# Tuning a minibinder against a bacterial DUF971 protein

The target is a bacterial protein containing a DUF971 domain, and the sequence here may cover only that domain. Its binding site takes in a strand near the N-terminus, a neighboring hairpin, and nearby loops and short helical stretches.

Target sequence: MSSSSPKVIHRKDPARIAIDWDDGHSTSYTAAELRRLCPCANCVSETTGRRMLDPSSVSDDLEQQDLRLVGNYAIALRFSDGHETGIFPFPYLRKNDPQGT

The starting design is an 82-residue minibinder: GNNPNVYVMSKYIDYKQELRNLKEILEFRETGKLQKRAFRIIKKIMDRDYDRIMREIKDKKLKKEFREIRKKFDETEKKLSQ

Predicted complex (target, then binder):
Amino acid sequence: MSSSSPKVIHRKDPARIAIDWDDGHSTSYTAAELRRLCPCANCVSETTGRRMLDPSSVSDDLEQQDLRLVGNYAIALRFSDGHETGIFPFPYLRKNDPQGT
Amino acid sequence: GNNPNVYVMSKYIDYKQELRNLKEILEFRETGKLQKRAFRIIKKIMDRDYDRIMREIKDKKLKKEFREIRKKFDETEKKLSQ
């Protein structure tokens, strides 16, 4: 019943991204939360799989400055700290819903 | 650039659009714009959902294309492990 197919993506607040999924569920993320979740090789060790990014190094005031859809599978984000390699698959975003814990 | 505050996606995402997204992910990897781990995470998610996706696709041609793109993801991942 869960779907990773977004219906609407909201970014009016530069500190947040919100997704309404096509199954009626909604998720909301701070930019800082997404930055700490970034799965790129600069953030997560290729060898150990450990997160190399120190989460305390990410400002709580972080903003998403640019959002691009990468086809129908992911969003690419640029953050106010200059990080622009963040590619976030829709299933990845849905699985990392802060409100679902 | 194009930075709207609201993105309205298609009311229904069909598997033809999902296939196009997979092709773009592969291209992004091949041009050095997608990190290895991000690529592998996408592939792992795809493999996890594979049986459900294949059950839902009724078009034989589209099923074949999904099988083929998965094979290409396998080949690309193998190169990254070398």
């Amino acid at each position: 019943m869960s779907s990773s197919s977004p219906k609407v993506i909201h970014r009016k607040d530069p500190a947040r991204i919100a997704i309404d999924w096509d199954d009626g569920h909604s998720t909301s993320y701070t930019a800082a939360e997404l930055r700490r979740l970034c799965p790129c090789a600069n953030c997560v060790s290729e060898t150990t799989g450990r997160r190399m990014l120190d989460p305390s190094s990410v400002s709580d005031d972080l903003e998403q400055q640019d959002l691009r859809l990468v086809g129908n599978y992911a969003i690419a984000l640029r953050f106010s700290d200059g990080h622009e390699t963040g590619i976030f698959p829709f299933p990845y975003l849905r699985k990392n819903d802060p409100q679902g814990t | 650039g194009n930075n709207p505050n609201v993105y309205v996606m298609s009311k229904y995402i069909d598997y033809k659009q999902e296939l196009r997204n997979l092709k773009e992910i592969l291209e992004f990897r091949e041009t050095g714009k997608l990190q290895k781990r991000a690529f592998r995470i996408i592939k792992k998610i795809m493999d996890r959902d594979y049986d459900r996706i294949m059950r839902e696709i009724k078009d034989k041609k589209l099923k074949k294309e999904f099988r083929e793109i998965r094979k290409k993801f396998d080949e690309t991942e193998k190169k990254l492990s070398q």

Every structure and binding outcome here comes from a computer prediction, and none has been measured. Each candidate adds mutations to the baseline, the best binder so far, and is compared with it.

1. What do P4Q+L34M do to the starting design? The score is essentially unchanged, so the baseline stays. The binder's Pro4 makes a backbone hydrogen bond to target Arg11, which glutamine only grazes as the pose shifts. In a binder loop, Met34 rests on target Ile87 just as leucine does, suggesting that either greasy side chain can serve there.

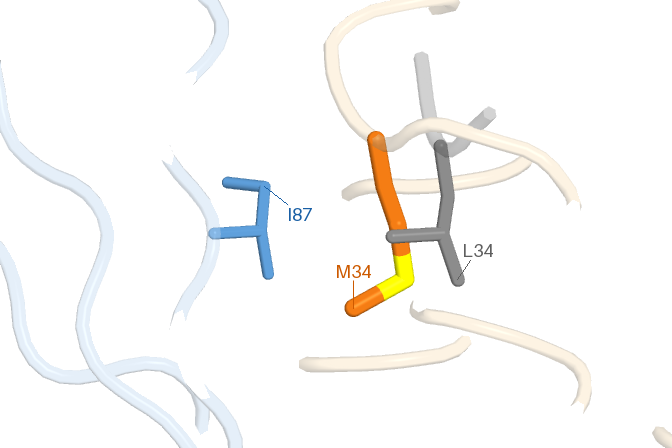
L34M beside target Ile87, with the old side chain in gray, the new one in orange and the target in blue. Each close-up shows one of several predicted models, with close polar atoms joined by dashes; the discussion ignores those that don't recur across predictions.

2. How does V8Y+I25A+L34E fare? It is inferior by the score, with no reliable docking. In the baseline, binder Val8 hardly reaches target Lys7, but Ile25 leans on target Tyr73 and Leu34 on target Ile87. Alanine shortens one hydrophobic contact and glutamate brings charge to the other, and either could be the cause.

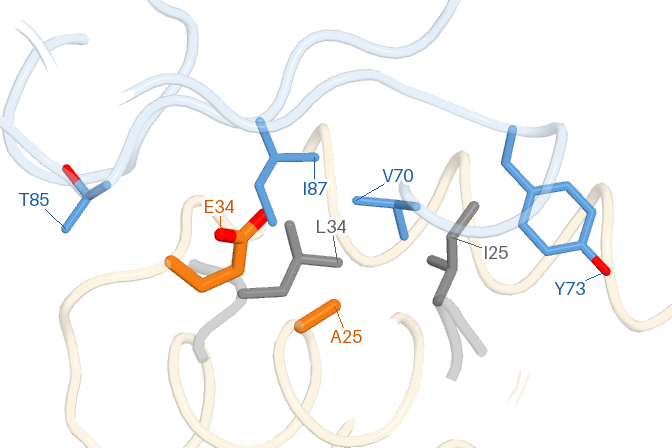
L34E and I25A, with target Val70, Tyr73, Thr85 and Ile87.

3. What about Y7G+N21H+Q35R? This candidate is inferior by the score, and its placement is uncertain. Binder Tyr7 normally pairs backbones with target Ile9 while its ring lies against target Ile9, Arg11, Leu67 and Leu69. Glycine removes the ring and makes the strand floppier, a plausible cause. However, binder Asn21, against target Gly71 to Tyr73, and binder Gln35, against target Cys40 and Ala41, change too.

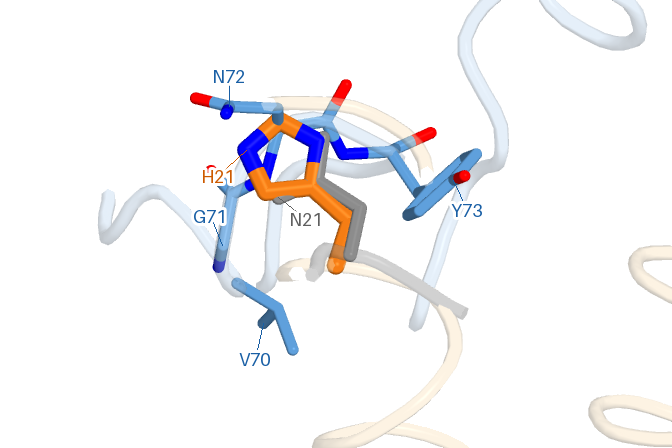
N21H overlaid on the earlier pose, near target Val70, Gly71, Asn72 and Tyr73.

4. Does E18Q+I25V+Q35P change anything? By the score it ties with the baseline, which stays. The pose moves, and two residues in the binder's first helix leave target Tyr73: Gln18 now meets target Asn72, and Val25 just brushes target Val70. Binder Pro35 keeps target Cys40 but loses Ala41. This arrangement seems to tolerate a lighter touch.

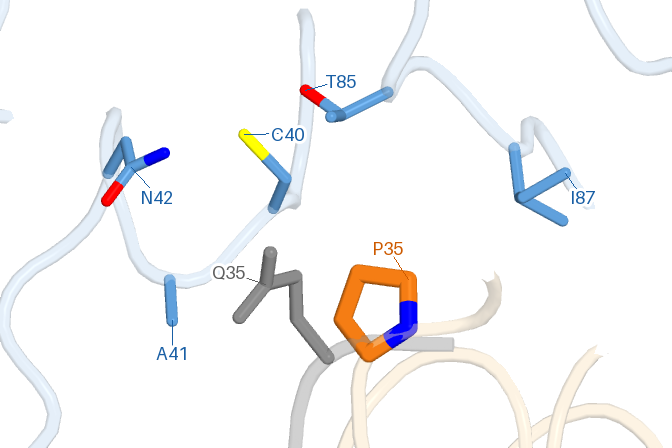
Q35P, with target Cys40, Ala41, Asn42, Thr85 and Ile87.

5. What comes of R40F+F66A? The score stays about level, and neither mutation is kept. These positions, in the binder's second and third helices, make no lasting target contact before or after, which fits the result. Binder Ala38 does pick up target Pro89, to no evident benefit.

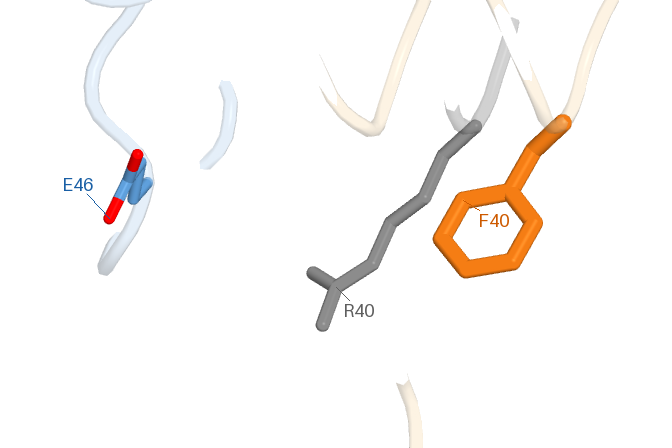
R40F, shown with target Glu46.

6. Where does V6R+L19I+R40Y land? It is on a par with the baseline by the score and is set aside. On the binder's strand, the longer Arg6 lies against target Val8 and His10, which valine scarcely reaches, while positions 19 and 40 make no steady contact. As the pose shifts, binder Gln35 gains target Pro39, but binder Pro4 loses its hydrogen bond to target Arg11 and binder Asn21 its packing against target Asn72. Gains and losses may cancel.

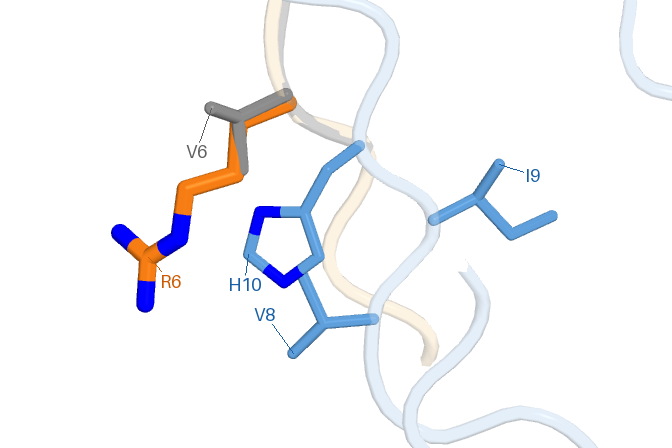
V6R alongside target Val8, Ile9 and His10.

7. How does P4H+E24W compare? It is superior by the score and becomes the baseline. Binder His4 retains the backbone bond to target Arg11. In the first helix, Trp24 trades glutamate's hydrogen bond to the backbone of target Gly71 for packing against target Arg68, Val70 and Ile87. A broad ring suits that largely nonpolar patch and is the likelier contributor, though it is not tested alone. The pose also shifts, so binder Arg29 forms a salt bridge with target Glu46, binder Ile25 meets target Val70, and binder Asn3 lets go of target Asp66 and Leu67.

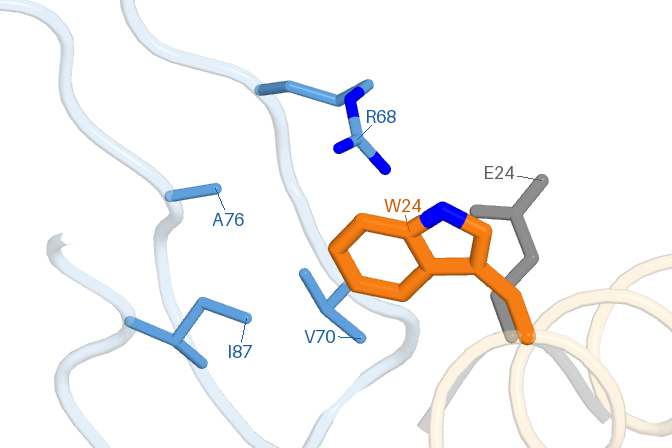
E24W, with the old binder overlaid on the new pose, near target Arg68, Val70, Ala76 and Ile87.

8. What happens with I13V+E18V? The pair is inferior by the score, and no dependable pose emerges. In the baseline, binder Ile13 only skims target Asn72, and binder Glu18 sits against target Gly71. Those modest contacts hardly explain the result, although valine's poor fit in helices could matter at position 18.

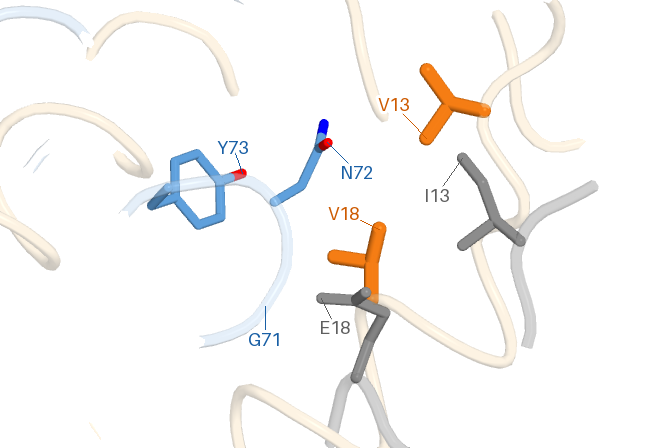
E18V and I13V, with target Gly71, Asn72 and Tyr73.

9. And N3R+Y7R+E18F? By the score, this one is inferior. Binder Arg3 reaches target Lys12, and binder Phe18 adds target Tyr73 to its contact with Gly71. But binder Arg7 loses tyrosine's packing and its backbone pairing with target Ile9, which binder Val6 now takes over. The backbone bonds from binder Asn5 and Met9 to the target go as well. The strand appears to slip out of register, perhaps because a charged chain substitutes poorly for a ring beside the target's leucines.

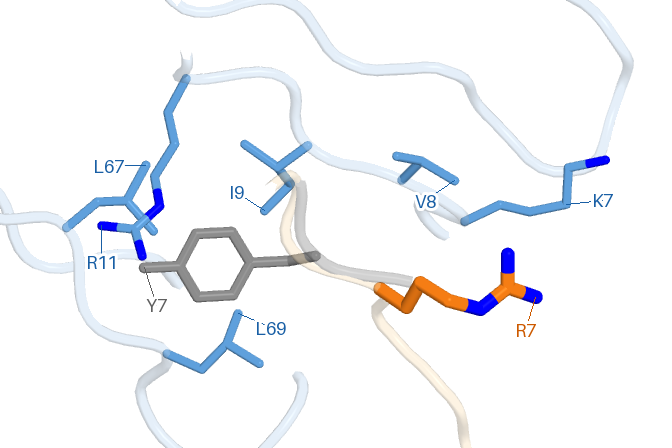
Y7R, with target Lys7, Val8, Ile9, Arg11, Leu67 and Leu69.

10. What is the effect of Y7A+E18H+K36E? The result is far inferior by the score, without a trustworthy pose. Alanine strips the ring from binder position 7, and histidine replaces the glutamate beside target Gly71. Binder Lys36, which lies against target Glu46 and bonds to it through the backbone, becomes an acid next to an acid. Lost packing and charge repulsion are both plausible causes.

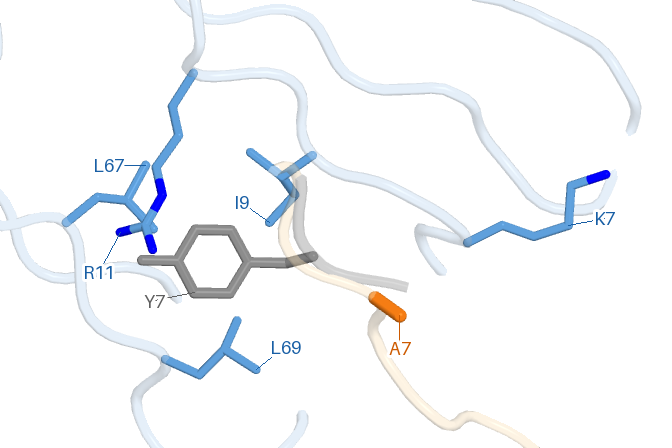
Y7A, with target Lys7, Ile9, Arg11, Leu67 and Leu69.

11. How does N5S+L34M+I41R turn out? It is far inferior by the score and finds no convincing position on the target. Binder Asn5 pairs backbones with target Arg11, which serine could do in principle, and L34M, beside target Ile87, was tolerated in candidate 1. That puts suspicion on I41R, which brings charge to where the binder's second helix meets the nonpolar rings of target Pro89 and Pro91.

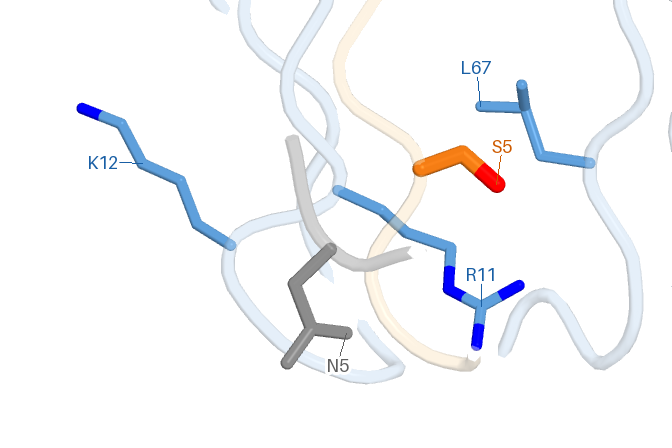
N5S near target Arg11, Lys12 and Leu67.

12. What do A38M+I45M bring? Together they are superior by the score, and both carry forward. In the binder's second helix, Ala38 touches only target Pro89, whereas Met38 also reaches target Pro39 and Tyr92. Binder Met45 keeps isoleucine's partners, target Tyr73 and Pro91. Methionine's long, flexible chain plausibly fills the space among these rings, outweighing some lost contacts between the binder's N-terminal segment and target Arg11 and Lys12.

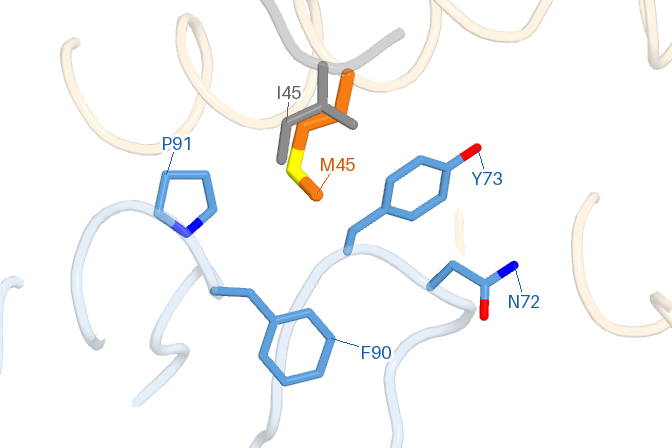
I45M among target Asn72, Tyr73, Phe90 and Pro91.

13. What does the score say about N21H+Q35L+Y50F? It rates the candidate superior, making this the baseline. Binder Leu35 gives up glutamine's hydrogen bond to the backbone of target Val44 but nestles against target Pro39, Cys40, Ala41, Val44 and Glu46, a mostly nonpolar loop that should suit leucine. Binder His21 stays on target Val70 and swaps a hydrogen bond to target Arg68 for one to the backbone of Gly71. Binder position 50 makes no steady contact either way. Credit cannot be divided, but N21H, also present in candidate 3, is acceptable in this setting.

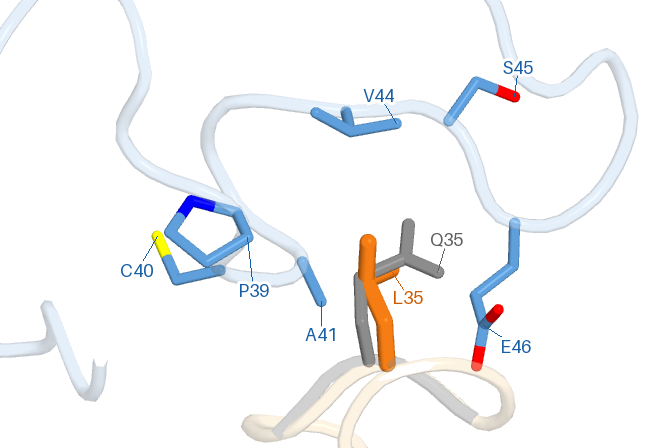
Q35L, with target Pro39, Cys40, Ala41, Val44, Ser45 and Glu46.

14. How does N2Y+N5L+R37M perform? It proves inferior by the score. Binder Tyr2 gains target Asp13 and Pro14, and binder Leu5 keeps its backbone pairing with target Arg11 while adding packing there. Binder Met37 drops arginine's faint touch on target Tyr92, and binder Met9 loses target Phe90. The contacts give no clear explanation.

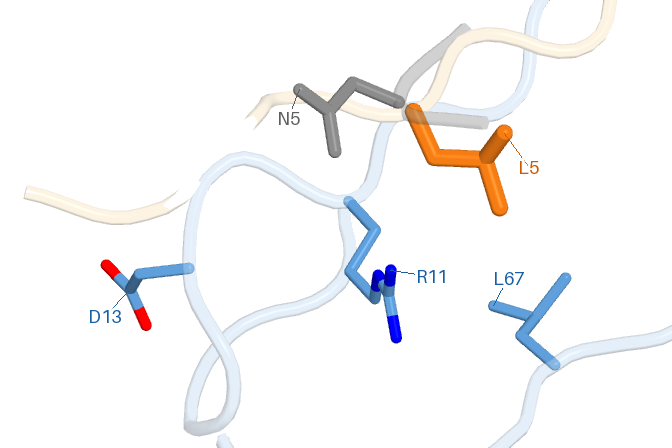
N5L beside target Arg11, Asp13 and Leu67.

15. What follows from Y7F+F28Q+K33L? The trio is superior by the score and is adopted. Binder Phe7 loses the hydrogen bond to the backbone of target Leu67 and the packing on Ile9, yet keeps the strand pairing and lies against target Arg11, Leu67 and Leu69. The ring thus seems to matter more than the hydroxyl. Binder Gln28 touches target Ile87 as phenylalanine did, and binder Leu34 regains that contact. Binder Leu33 preserves lysine's backbone bond to target Ala41 and adds packing on target Thr85, which may help.

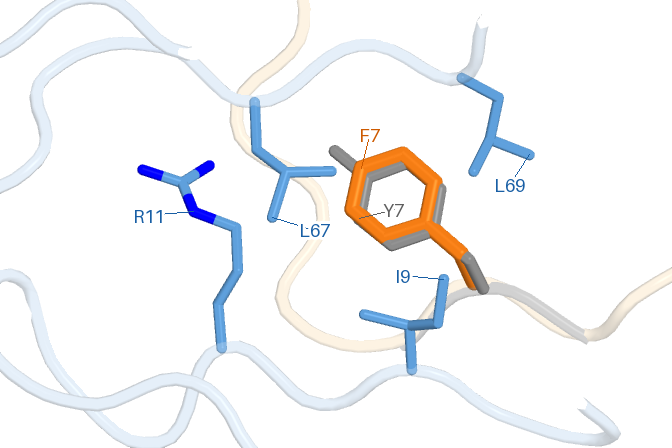
Y7F, with target Ile9, Arg11, Leu67 and Leu69.

16. How does D14M+I25V stack up? It is far inferior by the score, with no credible docking. Binder Asp14 has no steady target contact, while Ile25 rests on target Val70. Valine was tolerated at position 25 in candidate 4, so either the current pose depends more on isoleucine's extra carbon or D14M disturbs the binder's loop.

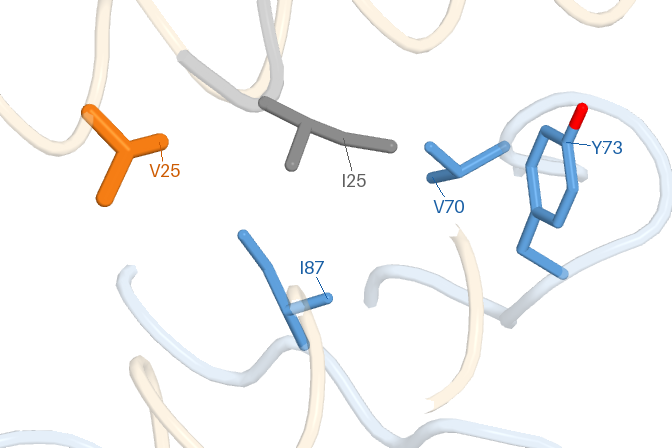
I25V overlaid on the earlier pose, with target Val70, Tyr73 and Ile87.

The best design overall is candidate 15, which carries P4H+Y7F+N21H+E24W+F28Q+K33L+Q35L+A38M+I45M+Y50F. It is far superior to the start by the score, and its interface is predicted with confidence.

Final sequence: GNNHNVFVMSKYIDYKQELRHLKWILEQRETGLLLKRMFRIIKKMMDRDFDRIMREIKDKKLKKEFREIRKKFDETEKKLSQ

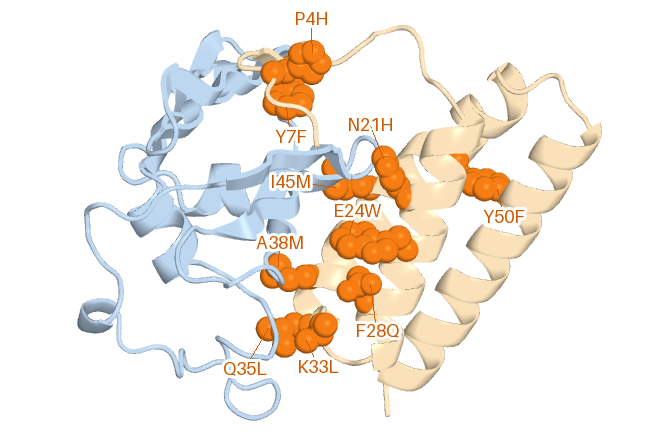
The final complex, with the target in pale blue, the binder in pale orange and side chains that differ from the start as orange spheres.

So what does this target want? The predictions favor a binder strand whose positions 5, 7 and 9 pair backbones with target Arg11, Ile9 and Lys7, with an aromatic ring at 7 against target Leu67 and Leu69. In the first helix, they favor tryptophan at 24 and isoleucine at 25 over the patch around target Val70 and Ile87. Histidine at 21 bonds to target Gly71, Glu18 meets target Tyr73, and Arg29 complements target Glu46.

Further along, the favored binder has leucines at 33 to 35, covering target Thr85, Ile87 and the loop from Pro39 to Glu46. Its second helix presents methionines at 38 and 45 and isoleucines at 41 and 42 to the rings of target Pro39, Tyr73 and Pro89 through Tyr92.

The predictions argue against removing the ring at binder position 7, putting charge at 34 or 41, placing an acid at 36, or shortening 25 in the final pose. Because mutations always came in groups, each of these preferences is an inference.